# Mutations in an antibody Fv against an NlpC/P60 domain-containing protein

Target, an NlpC/P60 domain-containing protein from Micrococcaceae: MLAAAYGQLGMTQDCTVLVERALGAAGKPVGDLGPRQFLNHGTVVGDPQPGDMVVQSGHVGIYAGNGQVISSGMNGANQTVVHPLSWLTATGGVTFVRA

Starting Fv, numbered sequentially along each chain: VH: EVQLQESGAELVRPGTSVKMSCKAAGYTFTSYLIGWVKQRPGHGLEWIGDIVPEVGVTNYNEKFKGKATLTADTSSSTAYMQLSSLTSEDSALYYCARLRVLGNVYFDYWGQGTLVTVSA VL: DIVMTQSPASLSASVGETVTITCRASENIDIFLTWYQQKQGKSPQLLVYNADELEEGVPSRFSGSGSGTQFSLKINSLQPEDFGSYYCQHMYNYPRTFGTGTKLEIK

Predicted structure:
């Protein structure tokens, strides 16, 4: 999960494509999913670890540790970047899912 | 202040390998990527690849796969590039550059370059 | 690979003139274009990222514009310290190719 997310930094793609590719690299291939559907592709956890999915109703990313997330779509375009978790929690609750 | 200090010039023979270094200072090394760029007169700038120092993940330009190997040592804040099976086409100035990935993606600071001369 | 083509390849201009350098991408790269300046014997230095965002410390006489496949760097009121080479680079995908370069010579 985490290594695959780092390998996509700077790629232009939808937020779901980033996480779908990361799941595929982890041996858990999925189809074309909406953000909330990632809740069904792992175990919900309270304390996130690097590589866990960060799920919202309209967004999904990968937790990178130290309050950082790897996501596409957070820079006004679909570029994959590192950003603070607070960018997501400022808009609503997040759910952490360990694949 | 951000600094990328590259290793000194190399004069080497064809068929050998060379390993150059890029020592970072003035920032959190694991929060940025390191990219490597080749410059030859008449050929402009060529992107070789990037490394993610935190986890060692690399992305290579296909042209340089098998030629270049990128590594990083987070304990010394140093990135490395090894060039193998050197030919005259590898004679160039090689830059390391810091790749920002926080919010936006671009090279913001460059080392001074390592000159490699491959001579029989 | 996305091919980045700059024009002109070289340019001579006088101090105080306004010049424009162009960069064309063979494919849509959205806004993900950077501009660098390289003075003789020096490392490249970042001028503009995301097509039109000026890096901190870069004089306001520099400006970038464009999106998609066509981009420009404009230098108003050219100064003697502006001579050197200029390169664009896309950050849209891999490989992160550079433009062919433009050499700016001051008369």
């Amino acid at each position: 999960m985490l290594a695959a997310a780092y390998g996509q930094l700077g790629m232009t793609q939808d937020c779901t494509v980033l996480v779908e590719r990361a799941l595929g690299a982890a041996g858990k291939p999925v189809g074309d999913l909406g953000p909330r559907q990632f809740l069904n592709h792992g175990t919900v956890v309270g304390d996130p670890q690097p590589g866990d999915m960060v799920v919202q109703s309209g967004h999904v990313g990968i937790y990178a540790g130290n309050g950082q997330v790897i996501s596409s779509g957070m820079n006004g375009a679909n570029q994959t970047v590192v950003h603070p978790l607070s960018w997501l929690t400022a808009t609503g609750g997040v759910t952490f899912v360990r694949a | 202040e951000v600094q990328l200090q590259e290793s000194g010039a190399e004069l080497v023979r064809p068929g050998t390998s060379v390993k150059m270094s890029c020592k970072a200072a003035g920032y959190t090394f694991t929060s940025y990527l390191i990219g490597w760029v080749k410059q030859r007169p008449g050929h402009g700038l060529e992107w070789i690849g990037d490394i993610v120092p935190e986890v060692g993940v690399t992305n290579y330009n296909e042209k340089f796969k098998g030629k270049a190997t990128l590594t990083a040592d987070t304990s010394s804040s140093t990135a490395y590039m090894q060039l193998s099976s050197l030919t005259s086409e590898d004679s160039a100035l090689y830059y390391c550059a810091r790749l920002r990935v926080l919010g936006n993606v671009y090279f913001d600071y460059w080392g001074q370059g390592t000159l490699v001369t491959v001579s029989a | 690979d996305i091919v980045m083509t700059q024009s002109p390849a070289s340019l001579s201009a006088s101090v105080g003139e306004t010049v424009t350098i162009t960069c064309r991408a063979s494919e849509n790269i959205d806004i993900f274009l950077t501009w660098y300046q390289q003075k003789q014997g020096k490392s490249p230095q970042l001028l503009v990222y995301n097509a039109d965002e000026l890096e901190e410390g870069v004089p306001s006489r520099f400006s970038g514009s464009g999106s998609g496949t066509q981009f420009s760097l404009k230098i108003n009121s050219l100064q003697p310290e502006d001579f050197g080479s200029y390169y664009c680079q896309h950050m849209y995908n891999y490989p992160r190719t550079f433009g062919t370069g433009t050499k700016l010579e001051i008369k």

All structures and binding effects were model predictions, and experiments might show otherwise.

## Light-chain tyrosine 92 to tryptophan

Benchmarked against the starting design, light-chain tyrosine 92 to tryptophan ranked far lower for predicted binding. In CDR-L3, Tyr92 had rested against target Thr12 and hydrogen-bonded to it through the backbone. The mutant could not be placed reliably, so a poor fit for the larger indole remained an inference.

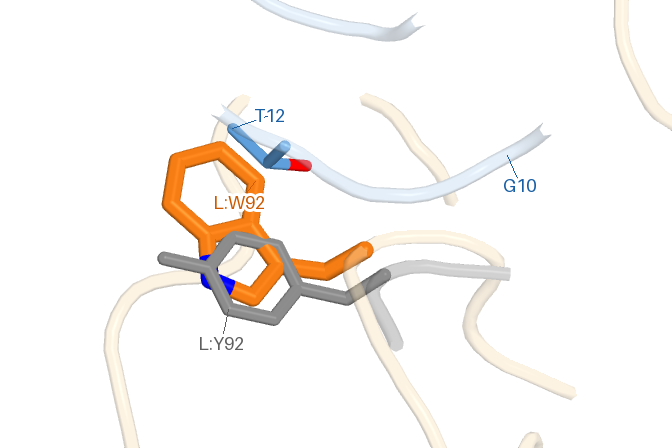
Light-chain tyrosine 92 (gray) to tryptophan (orange), with target Gly10 and Thr12 (blue). These views use one predicted model apiece and draw its polar contacts as dashes; the text counts only contacts that most of the models share.

## Light-chain tyrosine 94 to phenylalanine

For predicted binding, light-chain tyrosine 94 to phenylalanine was beneficial. This CDR-L3 residue kept its packing against target Met11 but lost a hydrogen bond to the target Leu9 backbone. That bond may not have repaid the cost of desolvating the hydroxyl. The design became the incumbent.

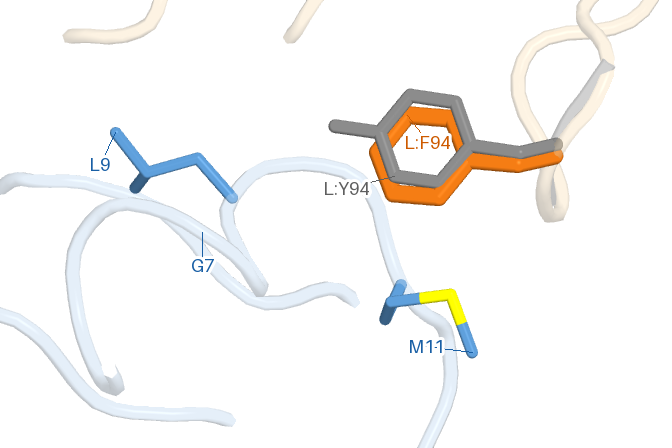
Light-chain tyrosine 94 to phenylalanine, with target Gly7, Leu9 and Met11.

## Light-chain methionine 91 to phenylalanine

After mutation of light-chain methionine 91 to phenylalanine, the Fv was predicted to bind more tightly. Both residues hydrogen-bonded to target Gln79 through their backbone, so the contacts did not explain the gain. The rigid ring may have steadied CDR-L3. The mutation was carried forward.

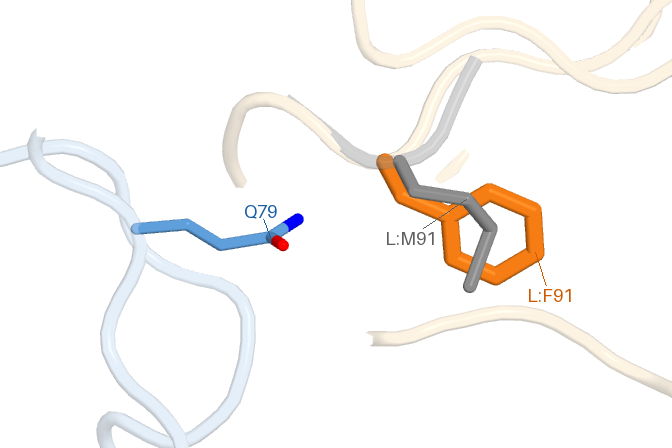
Light-chain methionine 91 to phenylalanine, with target Gln79.

## Heavy-chain asparagine 104 to valine

Essentially no effect on affinity was expected from heavy-chain asparagine 104 to valine. Either CDR-H3 residue only grazed target Gln79 and Val81, which suggested that polarity mattered little here. Asn104 was retained.

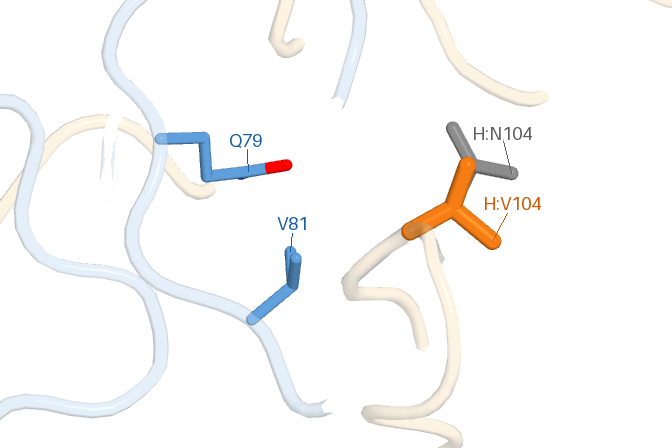
Heavy-chain asparagine 104 to valine, with target Gln79 and Val81.

## Light-chain phenylalanine 32 to histidine, tyrosine 92 to tryptophan and asparagine 93 to proline

Against the incumbent, this triple mutant ranked far lower for predicted binding. Light-chain Phe32 had contacted target Ala77 and Gln79, while light-chain Tyr92 and Asn93 had met target Thr12 and Met11, respectively. No dependable binding geometry emerged. Trp92, already harmful alone, could have sufficed to cause the decline.

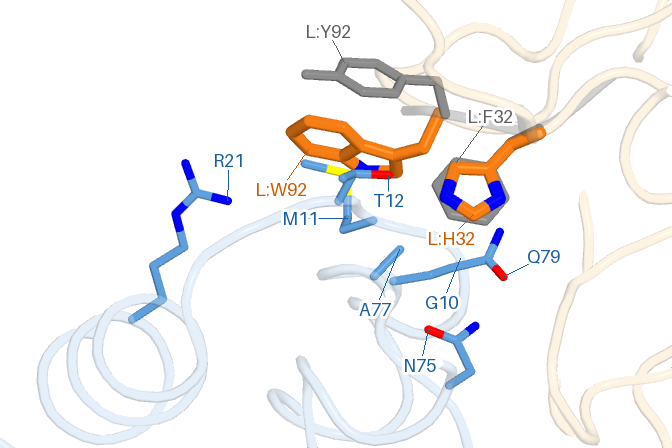
Light-chain tyrosine 92 to tryptophan and phenylalanine 32 to histidine, overlaid on the earlier design's pose, with target residues including Thr12, Ala77 and Gln79.

## Heavy-chain valine 55 to isoleucine

For modelled binding, heavy-chain valine 55 to isoleucine was neutral. Both side chains lay against Tyr6 in a target helix, and the extra carbon in CDR-H2 apparently added little. The incumbent was unchanged.

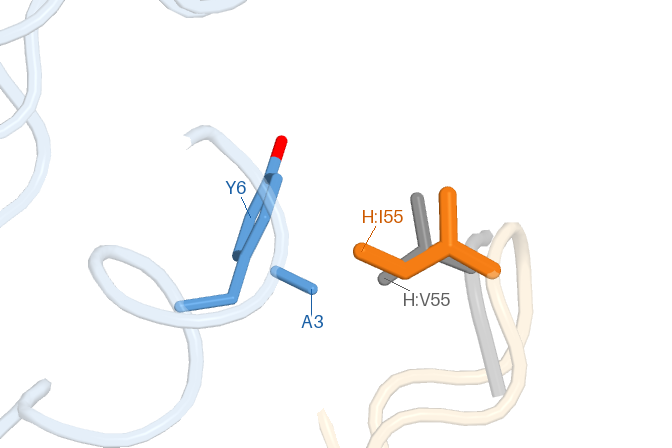
Heavy-chain valine 55 to isoleucine, with target Ala3 and Tyr6.

## Light-chain phenylalanine 32 to valine

After mutation of light-chain phenylalanine 32 to valine, much looser binding was predicted. The smaller CDR-L1 residue still touched target Gln79 but no longer reached target Ala77, and light-chain Phe91 lost its backbone hydrogen bond to Gln79. The ring probably both covered this target loop and supported the neighboring contact.

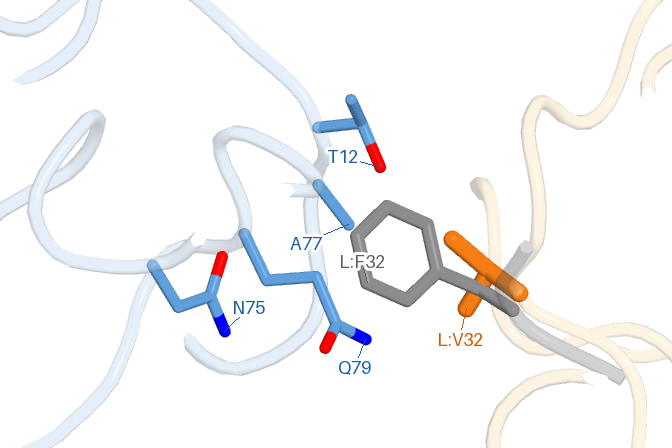
Light-chain phenylalanine 32 to valine, with target Thr12, Asn75, Ala77 and Gln79.

## Heavy-chain valine 105 to asparagine

The computed effect of heavy-chain valine 105 to asparagine on affinity was strongly detrimental. In CDR-H3, valine had nestled against target Gly10 and Gln79. Asparagine gained hydrogen bonds to target Gln79 and the Thr80 backbone but left Gly10. Elsewhere, heavy-chain Leu33 reached target Leu9, while light-chain Asn93 parted from target Met11. The new bonds apparently could not replace nonpolar packing.

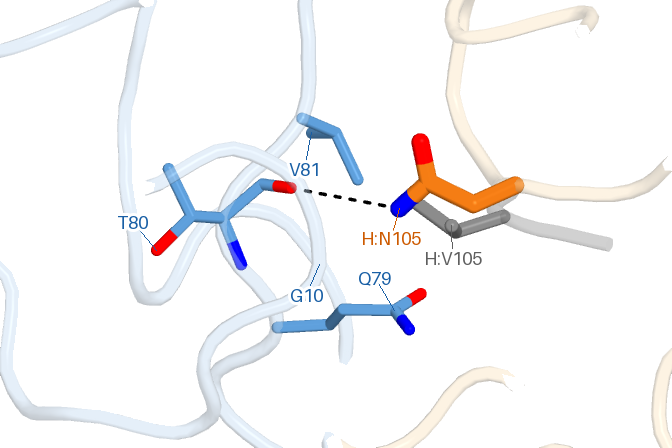
Heavy-chain valine 105 to asparagine, with target Gly10, Gln79, Thr80 and Val81.

## Heavy-chain glutamate 54 to tryptophan, valine 55 to isoleucine and glycine 103 to alanine

Benchmarked against the incumbent, this combination ranked higher for predicted binding. Heavy-chain Glu54 had scarcely reached target Tyr6, whereas Trp54 packed against it and hydrogen-bonded to it, with Ile55 also in contact. Heavy-chain Ala103 preserved glycine's backbone hydrogen bonds to target Asn75 and Val82, and heavy-chain Leu33 gained contact with target Leu9.

Fuller coverage of Tyr6 was a plausible explanation, but neither Trp54 nor Ala103 was tested separately, and Ile55 alone had been neutral. All three mutations entered the incumbent.

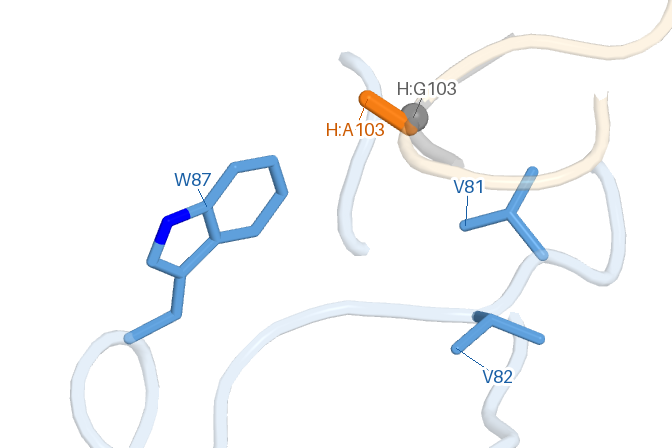
Heavy-chain glycine 103 to alanine, with target Val81, Val82 and Trp87.

## Light-chain phenylalanine 94 to tyrosine

For predicted binding, light-chain phenylalanine 94 to tyrosine was detrimental. The reversion restored the hydrogen bond to the target Leu9 backbone, kept contact with target Met11, and brought heavy-chain Ala103 against target Trp87. A decline despite these gains again suggested that the hydroxyl was costly to bury. Phe94 stayed.

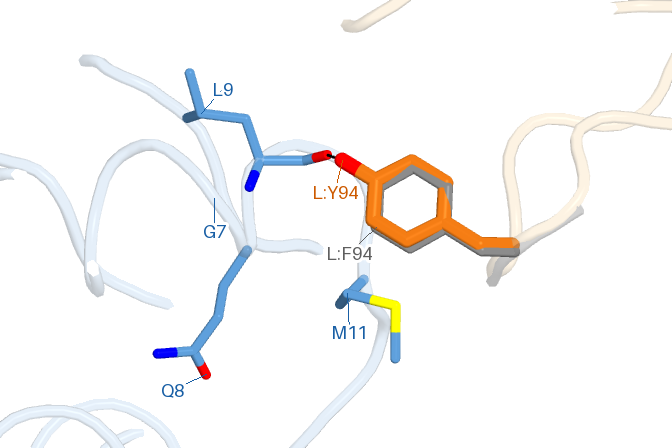
Light-chain phenylalanine 94 to tyrosine, with target Gly7, Gln8, Leu9 and Met11.

## Heavy-chain valine 52 to proline and valine 101 to methionine, with light-chain tyrosine 92 to tryptophan

After these three mutations, the Fv was expected to bind far more loosely. Heavy-chain Val52 had contacted target Tyr6, heavy-chain Val101 had engaged target Leu9 and Val82, and light-chain Tyr92 had held target Thr12. As in the earlier Trp92 designs, the modelled complex was too uncertain to interpret, leaving the effects of the heavy-chain mutations unresolved.

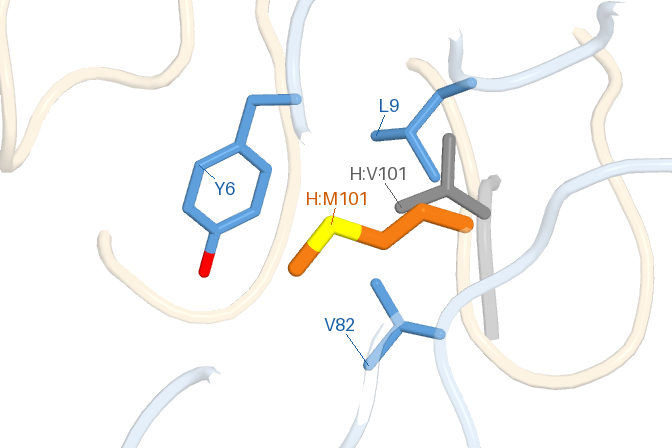
Heavy-chain valine 101 to methionine, with target Tyr6, Leu9 and Val82.

## Heavy-chain alanine 103 to leucine, with light-chain phenylalanine 91 to tyrosine and tyrosine 92 to arginine

The expected effect of this combination on affinity was strongly detrimental. Heavy-chain Leu103 reached target His83 and Trp87 and stayed bonded to Val82, but lost the hydrogen bond to target Asn75. Light-chain Tyr91 kept the bond to target Gln79, while light-chain Arg92 remained on target Thr12 without the backbone-to-backbone pairing.

Heavy-chain Val57 and light-chain Asn93 and Arg96 also lost contacts with target Tyr6, Met11 and Leu9, respectively. The scattered losses suggested a shifted interface, with no single mutation identifiable as the cause.

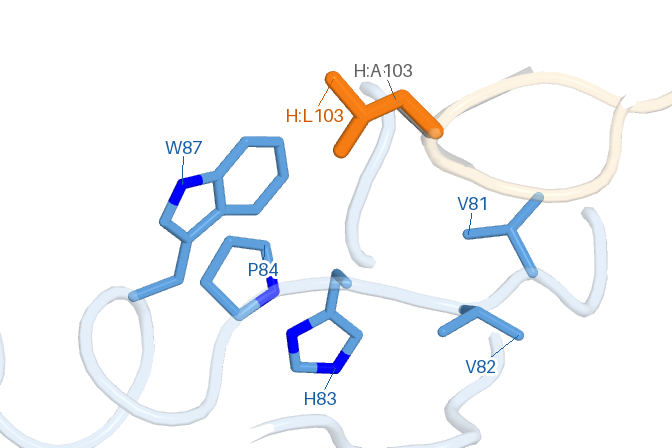
Heavy-chain alanine 103 to leucine, with target Val81, Val82, His83, Pro84 and Trp87.

## Heavy-chain asparagine 59 to leucine

Compared with the incumbent, heavy-chain asparagine 59 to leucine ranked lower for predicted binding. The CDR-H2 amide had sat against target Gly7 and hydrogen-bonded to its backbone. Leucine merely brushed Gly7, and heavy-chain Val57 lost contact with target Tyr6. This stretch of target backbone appeared to favor a polar partner.

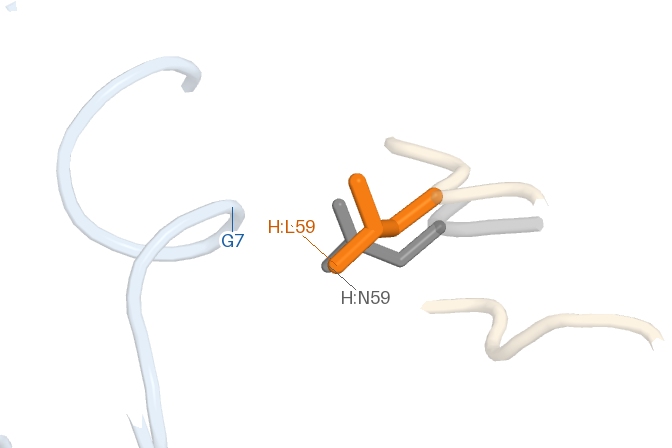
Heavy-chain asparagine 59 to leucine, with target Gly7.

## Heavy-chain valine 101 to tryptophan

For modelled binding, heavy-chain valine 101 to tryptophan was highly detrimental. Packing against target Leu9 and Val82 persisted, as did backbone pairing with Val82. However, target Tyr6 lost its hydrogen bond to heavy-chain Trp54 and its contact with heavy-chain Val57. The added bulk in CDR-H3 may have displaced CDR-H2 relative to the target helix.

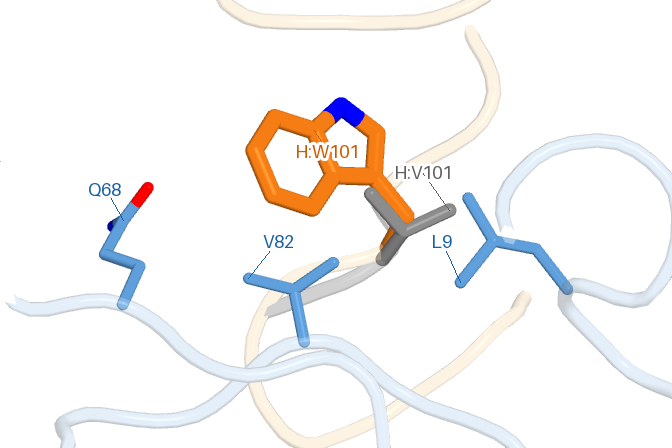
Heavy-chain valine 101 to tryptophan, with target Leu9, Gln68 and Val82.

## Heavy-chain leucine 102 to tyrosine

After mutation of heavy-chain leucine 102 to tyrosine, the Fv was predicted to bind about as before. The ring extended the contact from target Val82 to His83 and Pro84, but heavy-chain Val57 and Val101 lost packing against target Tyr6 and Val82, respectively. Gains and losses may have cancelled, and Leu102 was kept.

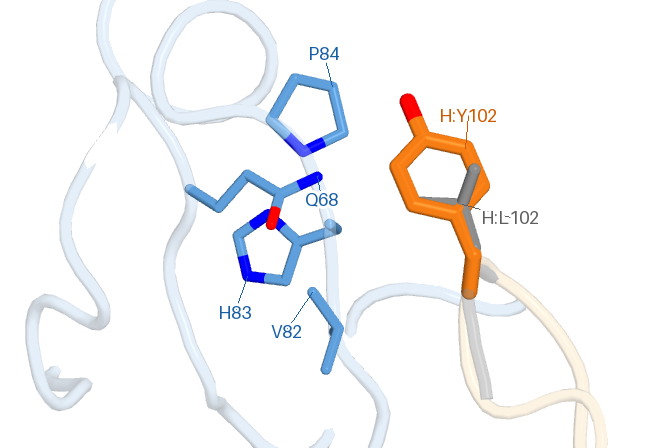
Heavy-chain leucine 102 to tyrosine, with target Gln68, Val82, His83 and Pro84.

## Retained mutations and target preferences

The best design combined light-chain Phe91 and Phe94 with heavy-chain Trp54, Ile55 and Ala103. It ranked far above the starting Fv for predicted binding, and its interface was modelled with moderate confidence.

Final Fv: VH: EVQLQESGAELVRPGTSVKMSCKAAGYTFTSYLIGWVKQRPGHGLEWIGDIVPWIGVTNYNEKFKGKATLTADTSSSTAYMQLSSLTSEDSALYYCARLRVLANVYFDYWGQGTLVTVSA VL: DIVMTQSPASLSASVGETVTITCRASENIDIFLTWYQQKQGKSPQLLVYNADELEEGVPSRFSGSGSGTQFSLKINSLQPEDFGSYYCQHFYNFPRTFGTGTKLEIK

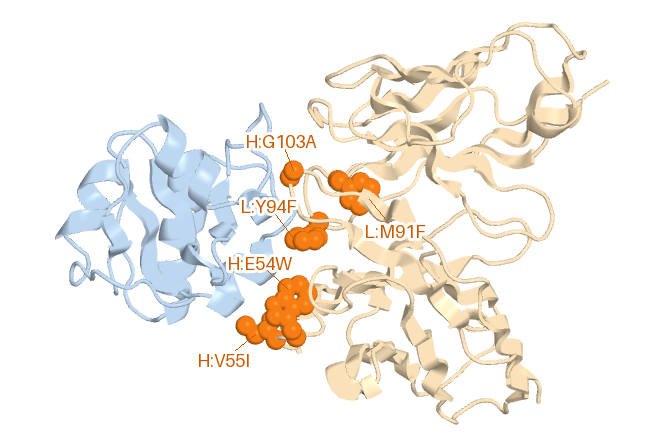
The final complex, with the target pale blue, the Fv pale orange and the mutated side chains as orange spheres.

In the heavy chain, the predictions favored aliphatic residues at 52, 55 and 57 and tryptophan at 54 around target Tyr6, although Trp54 was assessed only in combination. They also favored a hydrogen-bonding amide at 59 for target Gly7, compact nonpolar valines at 101 and 105, and backbone pairing of 101 and a small residue at 103 with the target strand at Val82. Heavy-chain positions 102 and 104 tolerated the substitutions tried.

In the light chain, they favored phenylalanine at 32 and 91 near target Gln79, phenylalanine at 94 against target Met11, and tyrosine at 92 on target Thr12. They disfavored tryptophan at light-chain 92 or heavy-chain 101, a small side chain at light-chain 32, and leucine at heavy-chain 59. Polar groups at light-chain 94 and heavy-chain 105 weakened predicted binding even though they added hydrogen bonds.